The target is a tetratricopeptide repeat domain protein from Nautiliaceae.

Target sequence: MLNDSYRLSLEARYYFENGEYNKAYEKAKEAYILDPYNRMAFTVYTQSQIAKEWENFLIDANKYFKKIEQIANKKNLTDKERQKVKIMLEILLDEYKNLKPSLLISKDLKEKAKKEYEKAKEIYEKVFAKRN

Starting nanobody, numbered sequentially along its chain: QLQLVESGGGLVQPGGSLRLSCEASGFEFETSLSGWYRQAPGKQRELVAFILIESFHDYADSVKGRFTISRDNAKNTVYLQMNSLRPEDTAIYYCATRLLGGPLDSGSYLYWGKGTPVTVSS

The two are predicted to dock like this:
């Protein structure tokens, strides 16, 4: 039991360090189920979930910016469609603000997420923020 | 009172370059979506590039890597730098712009320039 949980948590850490957060999560979960006092398993389990949330933000940002591009370039743009653009930007801004900080999240992932957030914020402020 | 004035078109050899300009007046340029469209003889008008902010712009696949869209807010001008021109780039190029913001009960329409012809021929 101790050796099995420890071995699985080492595998989980290996996946986490290589940015394979789904695999890290599954291995850490298995290790944590075998031994709930395994601190490495708990740490990799929780940190993999946090890292997946950061990756999901990047996926959402890519999807929403593609959709915003499609809407913004339509020949005739309705008010409902303009509101959809506004809402998608607000969702991205809120998602980023709800991302949990961690020293274990890679610098690259944080920098990419910050760039997408700043892009969404600049568009939102320039286009939809109140003036007067 | 909204006006868009294109310039920079002309005749150029394959492999050459042209820089199109679109000067806007009569609206808030800094918050507008701007784009370049083109229409070749016998074809439908197609989007070539658009820009809202420096980090939010894109290109049609047929021109990626050869064309660059940019804007100068101080001059109320959008540019299209066209490099490595090909005969299939021959078209009338139109500047278009719209406001995405403002009251959500008024819609948003593209406003068009008159166009500037570009011919790529040996």
């Amino acid at each position: 039991m101790l050796n099995d949980s420890y071995r699985l948590s080492l595998e989980a850490r290996y996946y986490f360090e290589n940015g394979e957060y789904n695999k890290a999560y599954e291995k850490a979960k298995e290790a944590y189920i075998l031994d709930p006092y395994n601190r490495m398993a708990f740490t990799v389990y929780t940190q993999s979930q946090i890292a997946k949330e950061w990756e999901n933000f990047l996926i959402d940002a890519n999807k929403y910016f593609k959709k915003i591009e499609q809407i913004a370039n339509k020949k005739n743009l309705t008010d409902k469609e303009r509101q959809k653009v506004k809402i998608m930007l607000e969702i991205l801004l809120d998602e980023y603000k709800n991302l949990k900080p961690s020293l274990l999240i890679s610098k690259d992932l944080k920098e990419k997420a910050k760039k997408e957030y700043e892009k969404a914020k600049e568009i939102y402020e320039k286009v939809f923020a109140k003036r007067n | 009172q909204l006006q868009l004035v294109e310039s920079g078109g002309g005749l150029v050899q394959p492999g050459g370059s042209l820089r199109l300009s679109c000067e806007a007046s009569g609206f808030e340029f800094e918050t507008s979506l701007s784009g370049w469209y083109r229409q070749a003889p016998g074809k439908q008008r197609e989007l070539v590039a658009f820009i809202l902010i420096e980090s939010f712009h894109d290109y049609a696949d047929s021109v990626k890597g050869r064309f660059t869209i940019s804007r100068d807010n101080a001059k109320n001008t959008v540019y299209l730098q066209m490099n490595s021109l090909r005969p299939e780039d021959t078209a009338i190029y139109y500047c278009a712009t719209r406001l995405l913001g403002g009251p959500l009960d008024s819609g948003s329409y593209l406003y068009w320039g008159k166009g500037t012809p570009v011919t790529v021929s040996s």

All structures and outcomes here were computationally predicted, not measured.

## Design 1: S106K

Ser106, in the binder's CDR3 loop, made a backbone hydrogen bond to target Asp79. S106K was predicted to be unfavorable for binding. The variant could not be placed reliably, leaving the cause uncertain, though target Arg82 may have repelled the lysine.

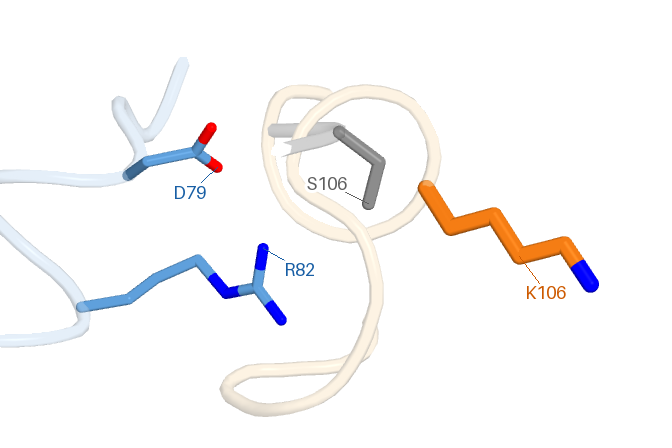
S106K on the earlier pose near target Asp79 and Arg82, with the old side chain gray, the new orange and target residues blue. In every panel, a dashed line is a polar contact in that particular model; only those that persist from model to model count as bonds in the text.

## Design 2: S55Y

In the binder's CDR2, Ser55 rested against target Lys119 and made a backbone hydrogen bond to it. With S55Y, predicted affinity sank far below that of the start. No dependable binding arrangement emerged, perhaps because an aromatic ring could not fit so close to the target helix.

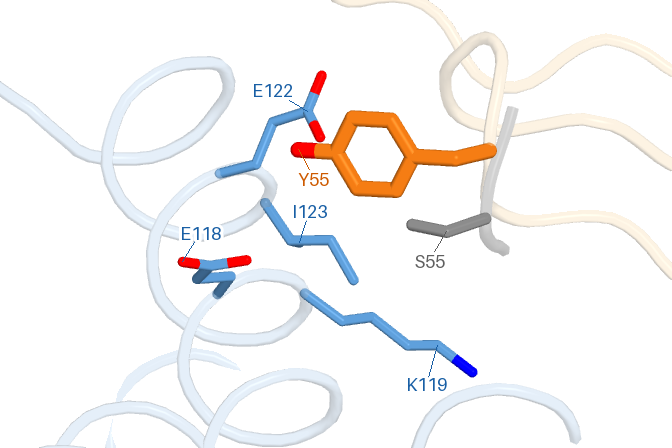
S55Y on the earlier pose, near target Lys119, Glu122 and Ile123.

## Design 3: Y109D

This swap replaced CDR3's Tyr109, which only grazed target Asn76. In modelled binding, the Y109D variant was improved, and it became the best design so far. The aspartate held no steady contact, but its negative charge may have suited the nearby target loop carrying Lys74 and Lys75.

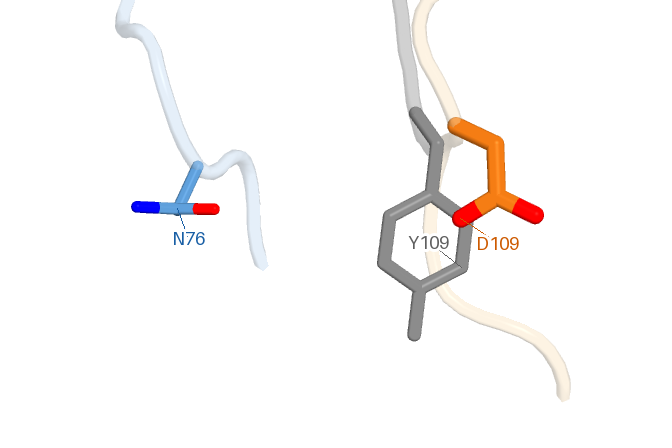
Y109D beside target Asn76.

## Design 4: L99N

The binder's Leu99, in CDR3, brushed target Arg82. The model indicated that L99N weakened the interface. Asparagine likewise only brushed Arg82, while in CDR2, Leu52 lost its packing against target Ile123 and Ser55 traded its hydrogen bond to target Lys119 for one to Glu122. The cost may therefore have been indirect.

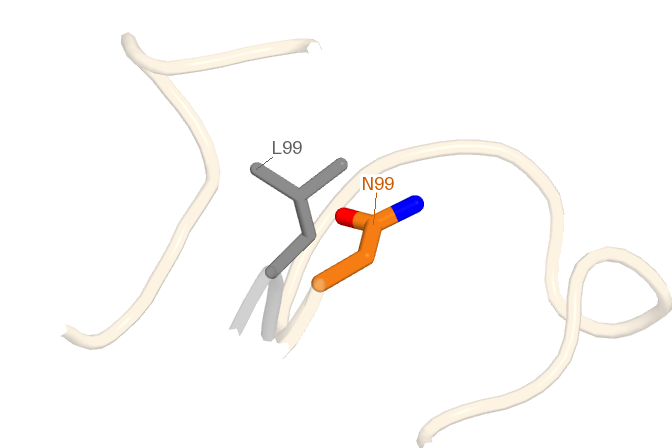
L99N in the binder.

## Design 5: R98Y, G107Q and L110D

All three swaps fell in CDR3. Arg98 hydrogen-bonded to the target backbone at Lys74 and Lys75 and lay against Leu77. Gly107 made backbone hydrogen bonds to target Asp79 and Arg82, and Leu110 skimmed target Lys75.

Given these swaps, the model expected greatly diminished binding. It found no convincing placement. Losing arginine's hold on the target loop was a plausible cause, though no swap was tested alone.

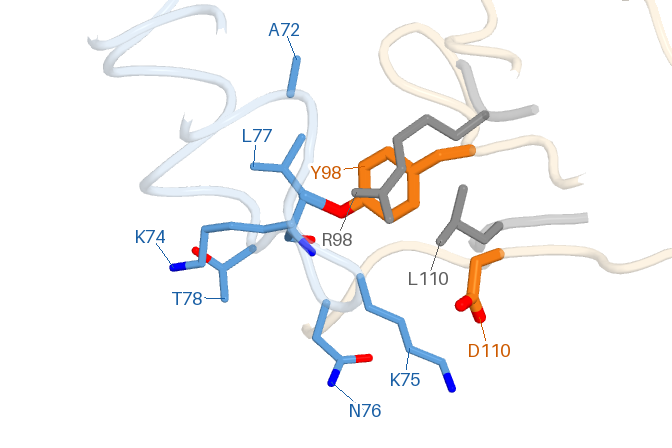
R98Y and L110D near target Lys74, Lys75 and Leu77.

## Design 6: S55W, R98Y and P103L

The binder's Ser55 contacted target Lys119, its Arg98 held the target loop, and its Pro103 made a backbone hydrogen bond to target Arg82. Together, the swaps were predicted to be highly unfavorable for binding. The complex was too uncertain to read, but bulk at 55 and tyrosine at 98 both echoed earlier losses.

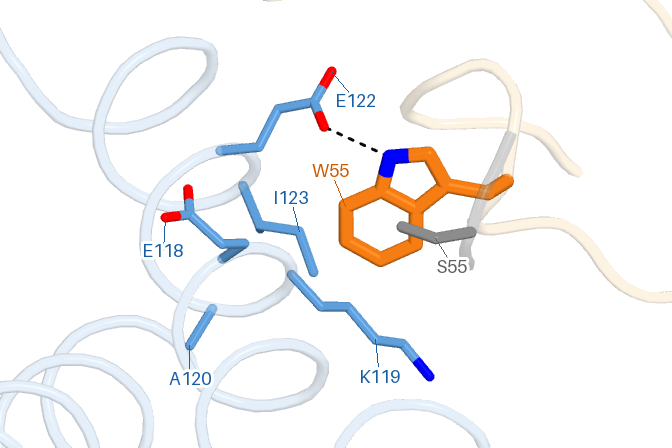
S55W among target Lys119, Glu122 and Ile123.

## Design 7: T31S, D58N and L99N

CDR1's Thr31 lightly touched target Lys126 and Val127, CDR2's Asp58 sat against the similarly charged target Glu69, and CDR3's Leu99 grazed target Arg82. The variant's predicted affinity rose above the best design so far, and all three swaps were carried forward.

Asn58 hydrogen-bonded to Glu69, and binder Arg98 gained a bond to the backbone of target Ala72. Ser31 and Asn99 stayed marginal. Since L99N alone had hurt, the likeliest explanation was that a neutral amide at 58 replaced charge repulsion with a hydrogen bond, although D58N was never isolated.

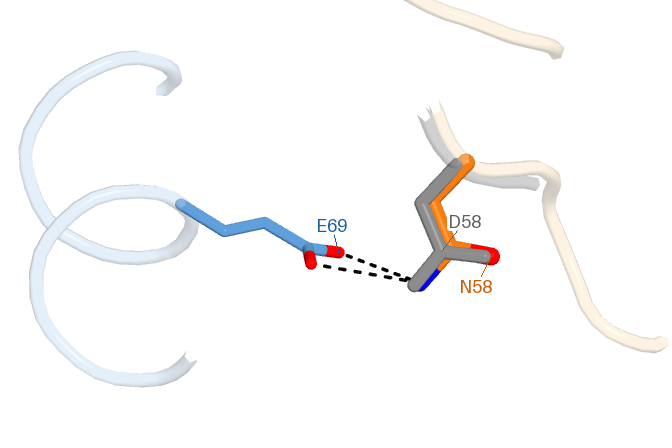
D58N beside target Glu69.

## Design 8: E54K

This swap reversed the charge of CDR2's Glu54, which had no lasting target contact. In predicted binding, the variant was essentially unchanged, and it was not kept. Lysine found no partner either, which probably explained the tolerance. Binder residues 105 to 107 gained backbone hydrogen bonds to target Asp79 without evident benefit.

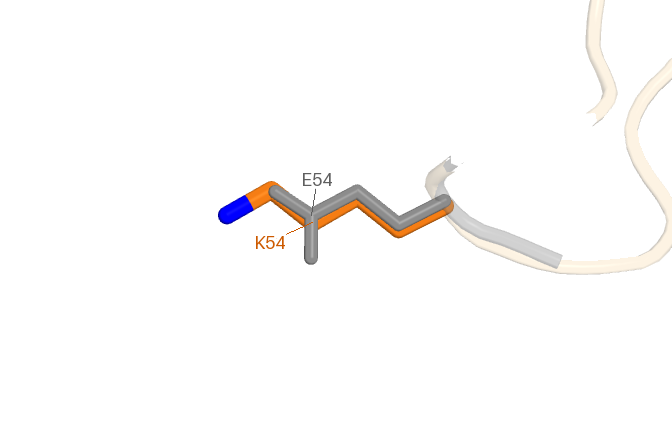
E54K in the binder.

## Design 9: S108D

CDR3's Ser108 now lay against target Arg82. According to the model, S108D strengthened the interface, giving a new best design so far.

Asp108 itself had no stable contact. However, binder Asp109 now packed against target Leu77 and hydrogen-bonded to its backbone, and a backbone bond to Arg82 passed from binder Leu100 to Asn99. This rearrangement apparently outweighed the packing lost by binder Leu33 on target Ala72 and by binder Phe56 on target Phe65.

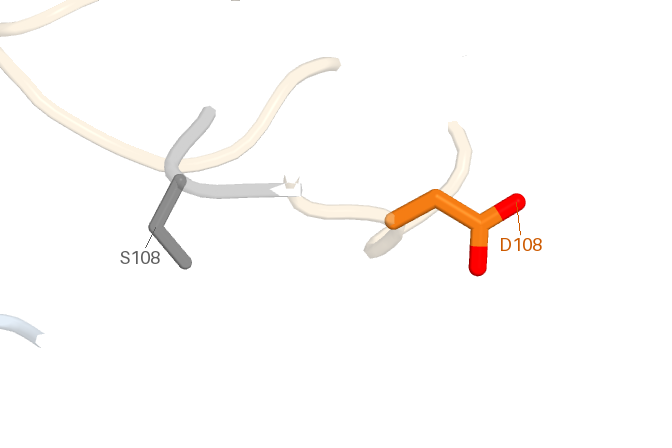
S108D, with the earlier binder laid onto the new pose.

## Design 10: N58D, R98Y and G102K

The binder's Asn58 bonded to target Glu69, its Arg98 to the target backbone at Ala72, Lys74 and Lys75, and its Gly102 just reached target Arg82. With these swaps, expected binding was sharply diminished. No trustworthy pose remained. Renewed repulsion at 58 and lost hydrogen bonds at 98 could both have contributed.

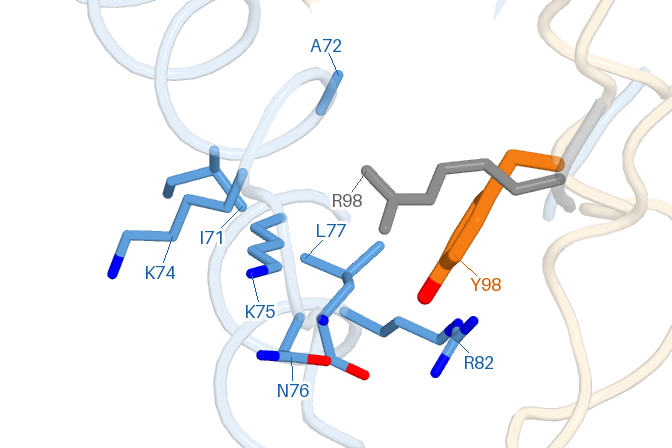
R98Y on the earlier pose, near target Ala72, Lys74, Lys75 and Leu77.

## Design 11: N99R, G102R and P103E

In CDR3, Asn99 made a backbone hydrogen bond to target Arg82, Gly102 grazed that residue, and Pro103 skimmed both it and target Asp79. The combination was computed to be unfavorable for binding.

Arg99 kept the backbone bond, Arg102 had no steady partner, and Glu103 brushed target Arg131. Binder Leu33 and Phe56 regained their lost packing, but Asp109 let go of target Leu77. Extra positive charge near Arg82 may have unsettled the loop.

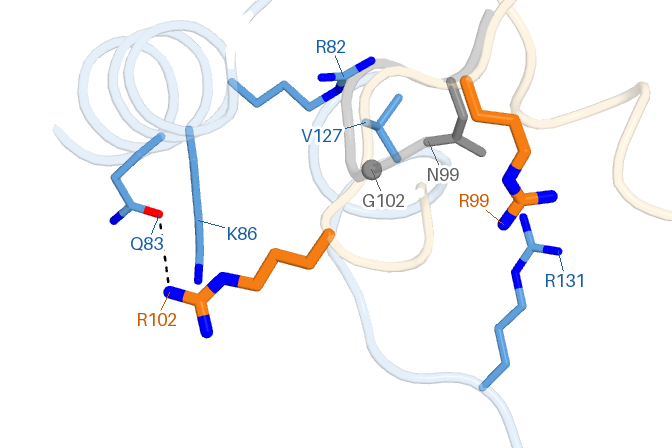
N99R and G102R near target Arg82, Lys86 and Arg131.

## Design 12: L33I, L100F and G102S

CDR1's Leu33 lightly touched target Ala72 and Asn73. In CDR3, Leu100 rested on Ala72 and Gly102 grazed target Arg82. Predicted affinity fell far below the best design so far.

Ile33 packed against Ala72, and Phe100 against target Ala72, Leu77, Val85 and Val127. Yet binder Arg98 lost its bond to Ala72, and Asp109 its hold on Leu77. The added packing may have come at the expense of more valuable hydrogen bonds.

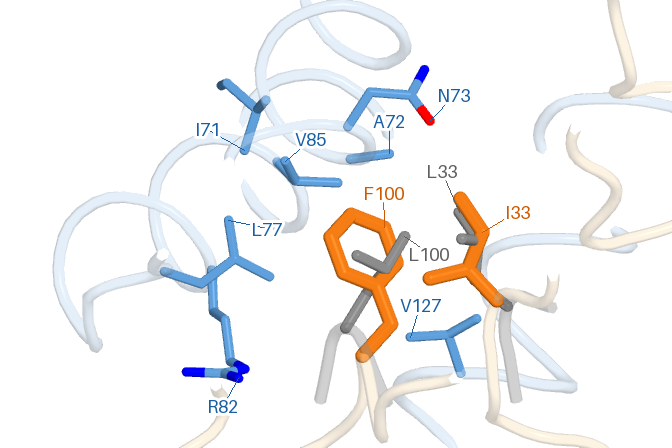
L100F and L33I among target Ala72, Leu77, Val85 and Val127.

## Design 13: L33I, L100F and P103E

The same two swaps beside target Ala72 were joined by one at binder Pro103, which skimmed target Asp79 and Arg82. Modelled binding was severely impaired. No reliable contacts could be read, but the repeated loss cast suspicion on the shared pair, without separating L33I from L100F.

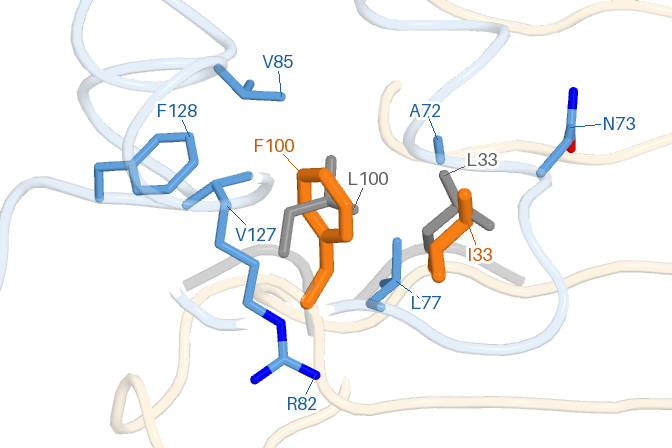
L100F and L33I near target Ala72, Asn73 and Val127.

## Design 14: G101Q

CDR3's Gly101 made glancing contact with target Arg82, Val127 and Phe128. In the model, G101Q greatly weakened the interface.

Glutamine hydrogen-bonded to the backbone of target Lys126. Meanwhile, binder Leu100 shifted from target Ala72 to Val127 and took over Asn99's bond to Arg82, and binder Leu52 lost its packing on Val127. Glycine's small size or flexibility probably let its neighbors seat properly.

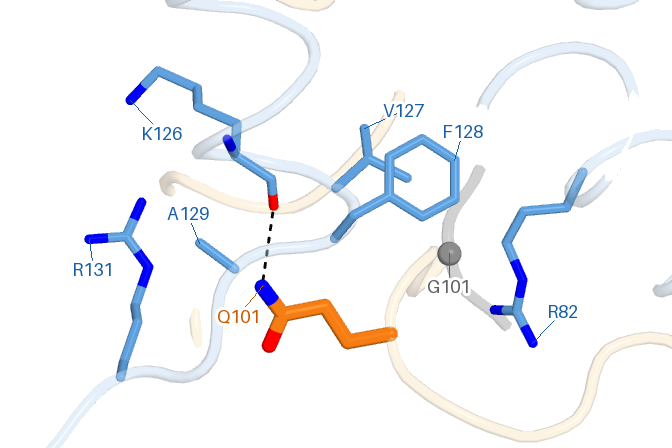
G101Q near target Arg82, Lys126, Val127 and Phe128.

## Design 15: E28D, G102R and P103E

CDR1's Glu28 brushed target Lys130, while CDR3's Gly102 and Pro103 grazed target Arg82, the proline also reaching Asp79. Given these swaps, the model expected roughly unaltered binding, and they were not kept.

Asp28 had no steady contact, Arg102 skimmed Arg82, and Glu103 approached the like-charged Asp79. A new salt bridge from binder Glu30 to target Lys126 may have offset that repulsion. Comparison with design 11 suggested that N99R had been the liability there, unless E28D compensated here.

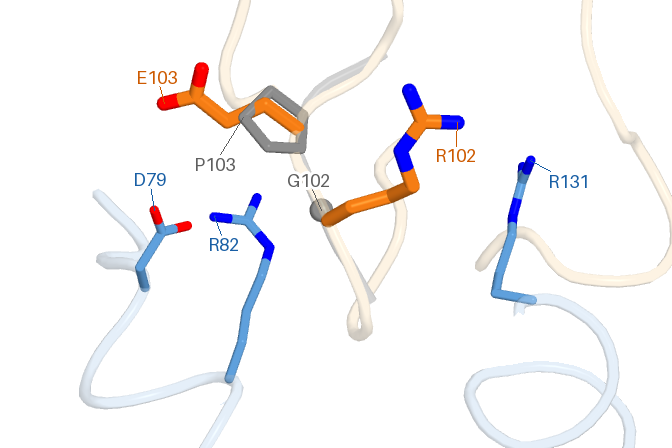
P103E and G102R near target Asp79, Arg82 and Arg131.

## What the predictions favored

Design 9 was the best overall. It carried T31S, D58N, L99N, S108D and Y109D, and was predicted to bind far better than the start.

Final sequence: QLQLVESGGGLVQPGGSLRLSCEASGFEFESSLSGWYRQAPGKQRELVAFILIESFHNYADSVKGRFTISRDNAKNTVYLQMNSLRPEDTAIYYCATRNLGGPLDSGDDLYWGKGTPVTVSS

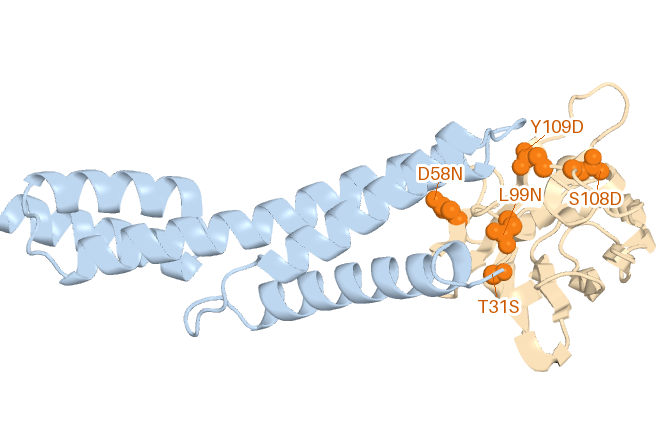
The final complex, with the target pale blue, the binder pale orange and side chains that differ from the start as orange spheres.

Against the target's helices, the predictions favored a largely hydrophobic binder surface. Leu47, Phe50, Leu52, Ile53 and Phe56 covered a patch including target Ile68, Glu69, Asn73, Ile123 and Val127. Alongside them, small serine suited position 55, and a neutral hydrogen-bond donor seemed preferable to an acid at 58.

In CDR3, the favored arrangement had Arg98 bonding to the target backbone, Leu100 on target Ala72, glycine at 101 and aspartates at 108 and 109. Asp109 held target Leu77 and formed a salt bridge with Arg82.

The predictions argued against an aromatic residue at binder position 55, glutamine at 101 and lysine at 106. On the weaker evidence of combined swaps, they also disfavored tyrosine at 98, arginine at 99 and the L33I and L100F pair.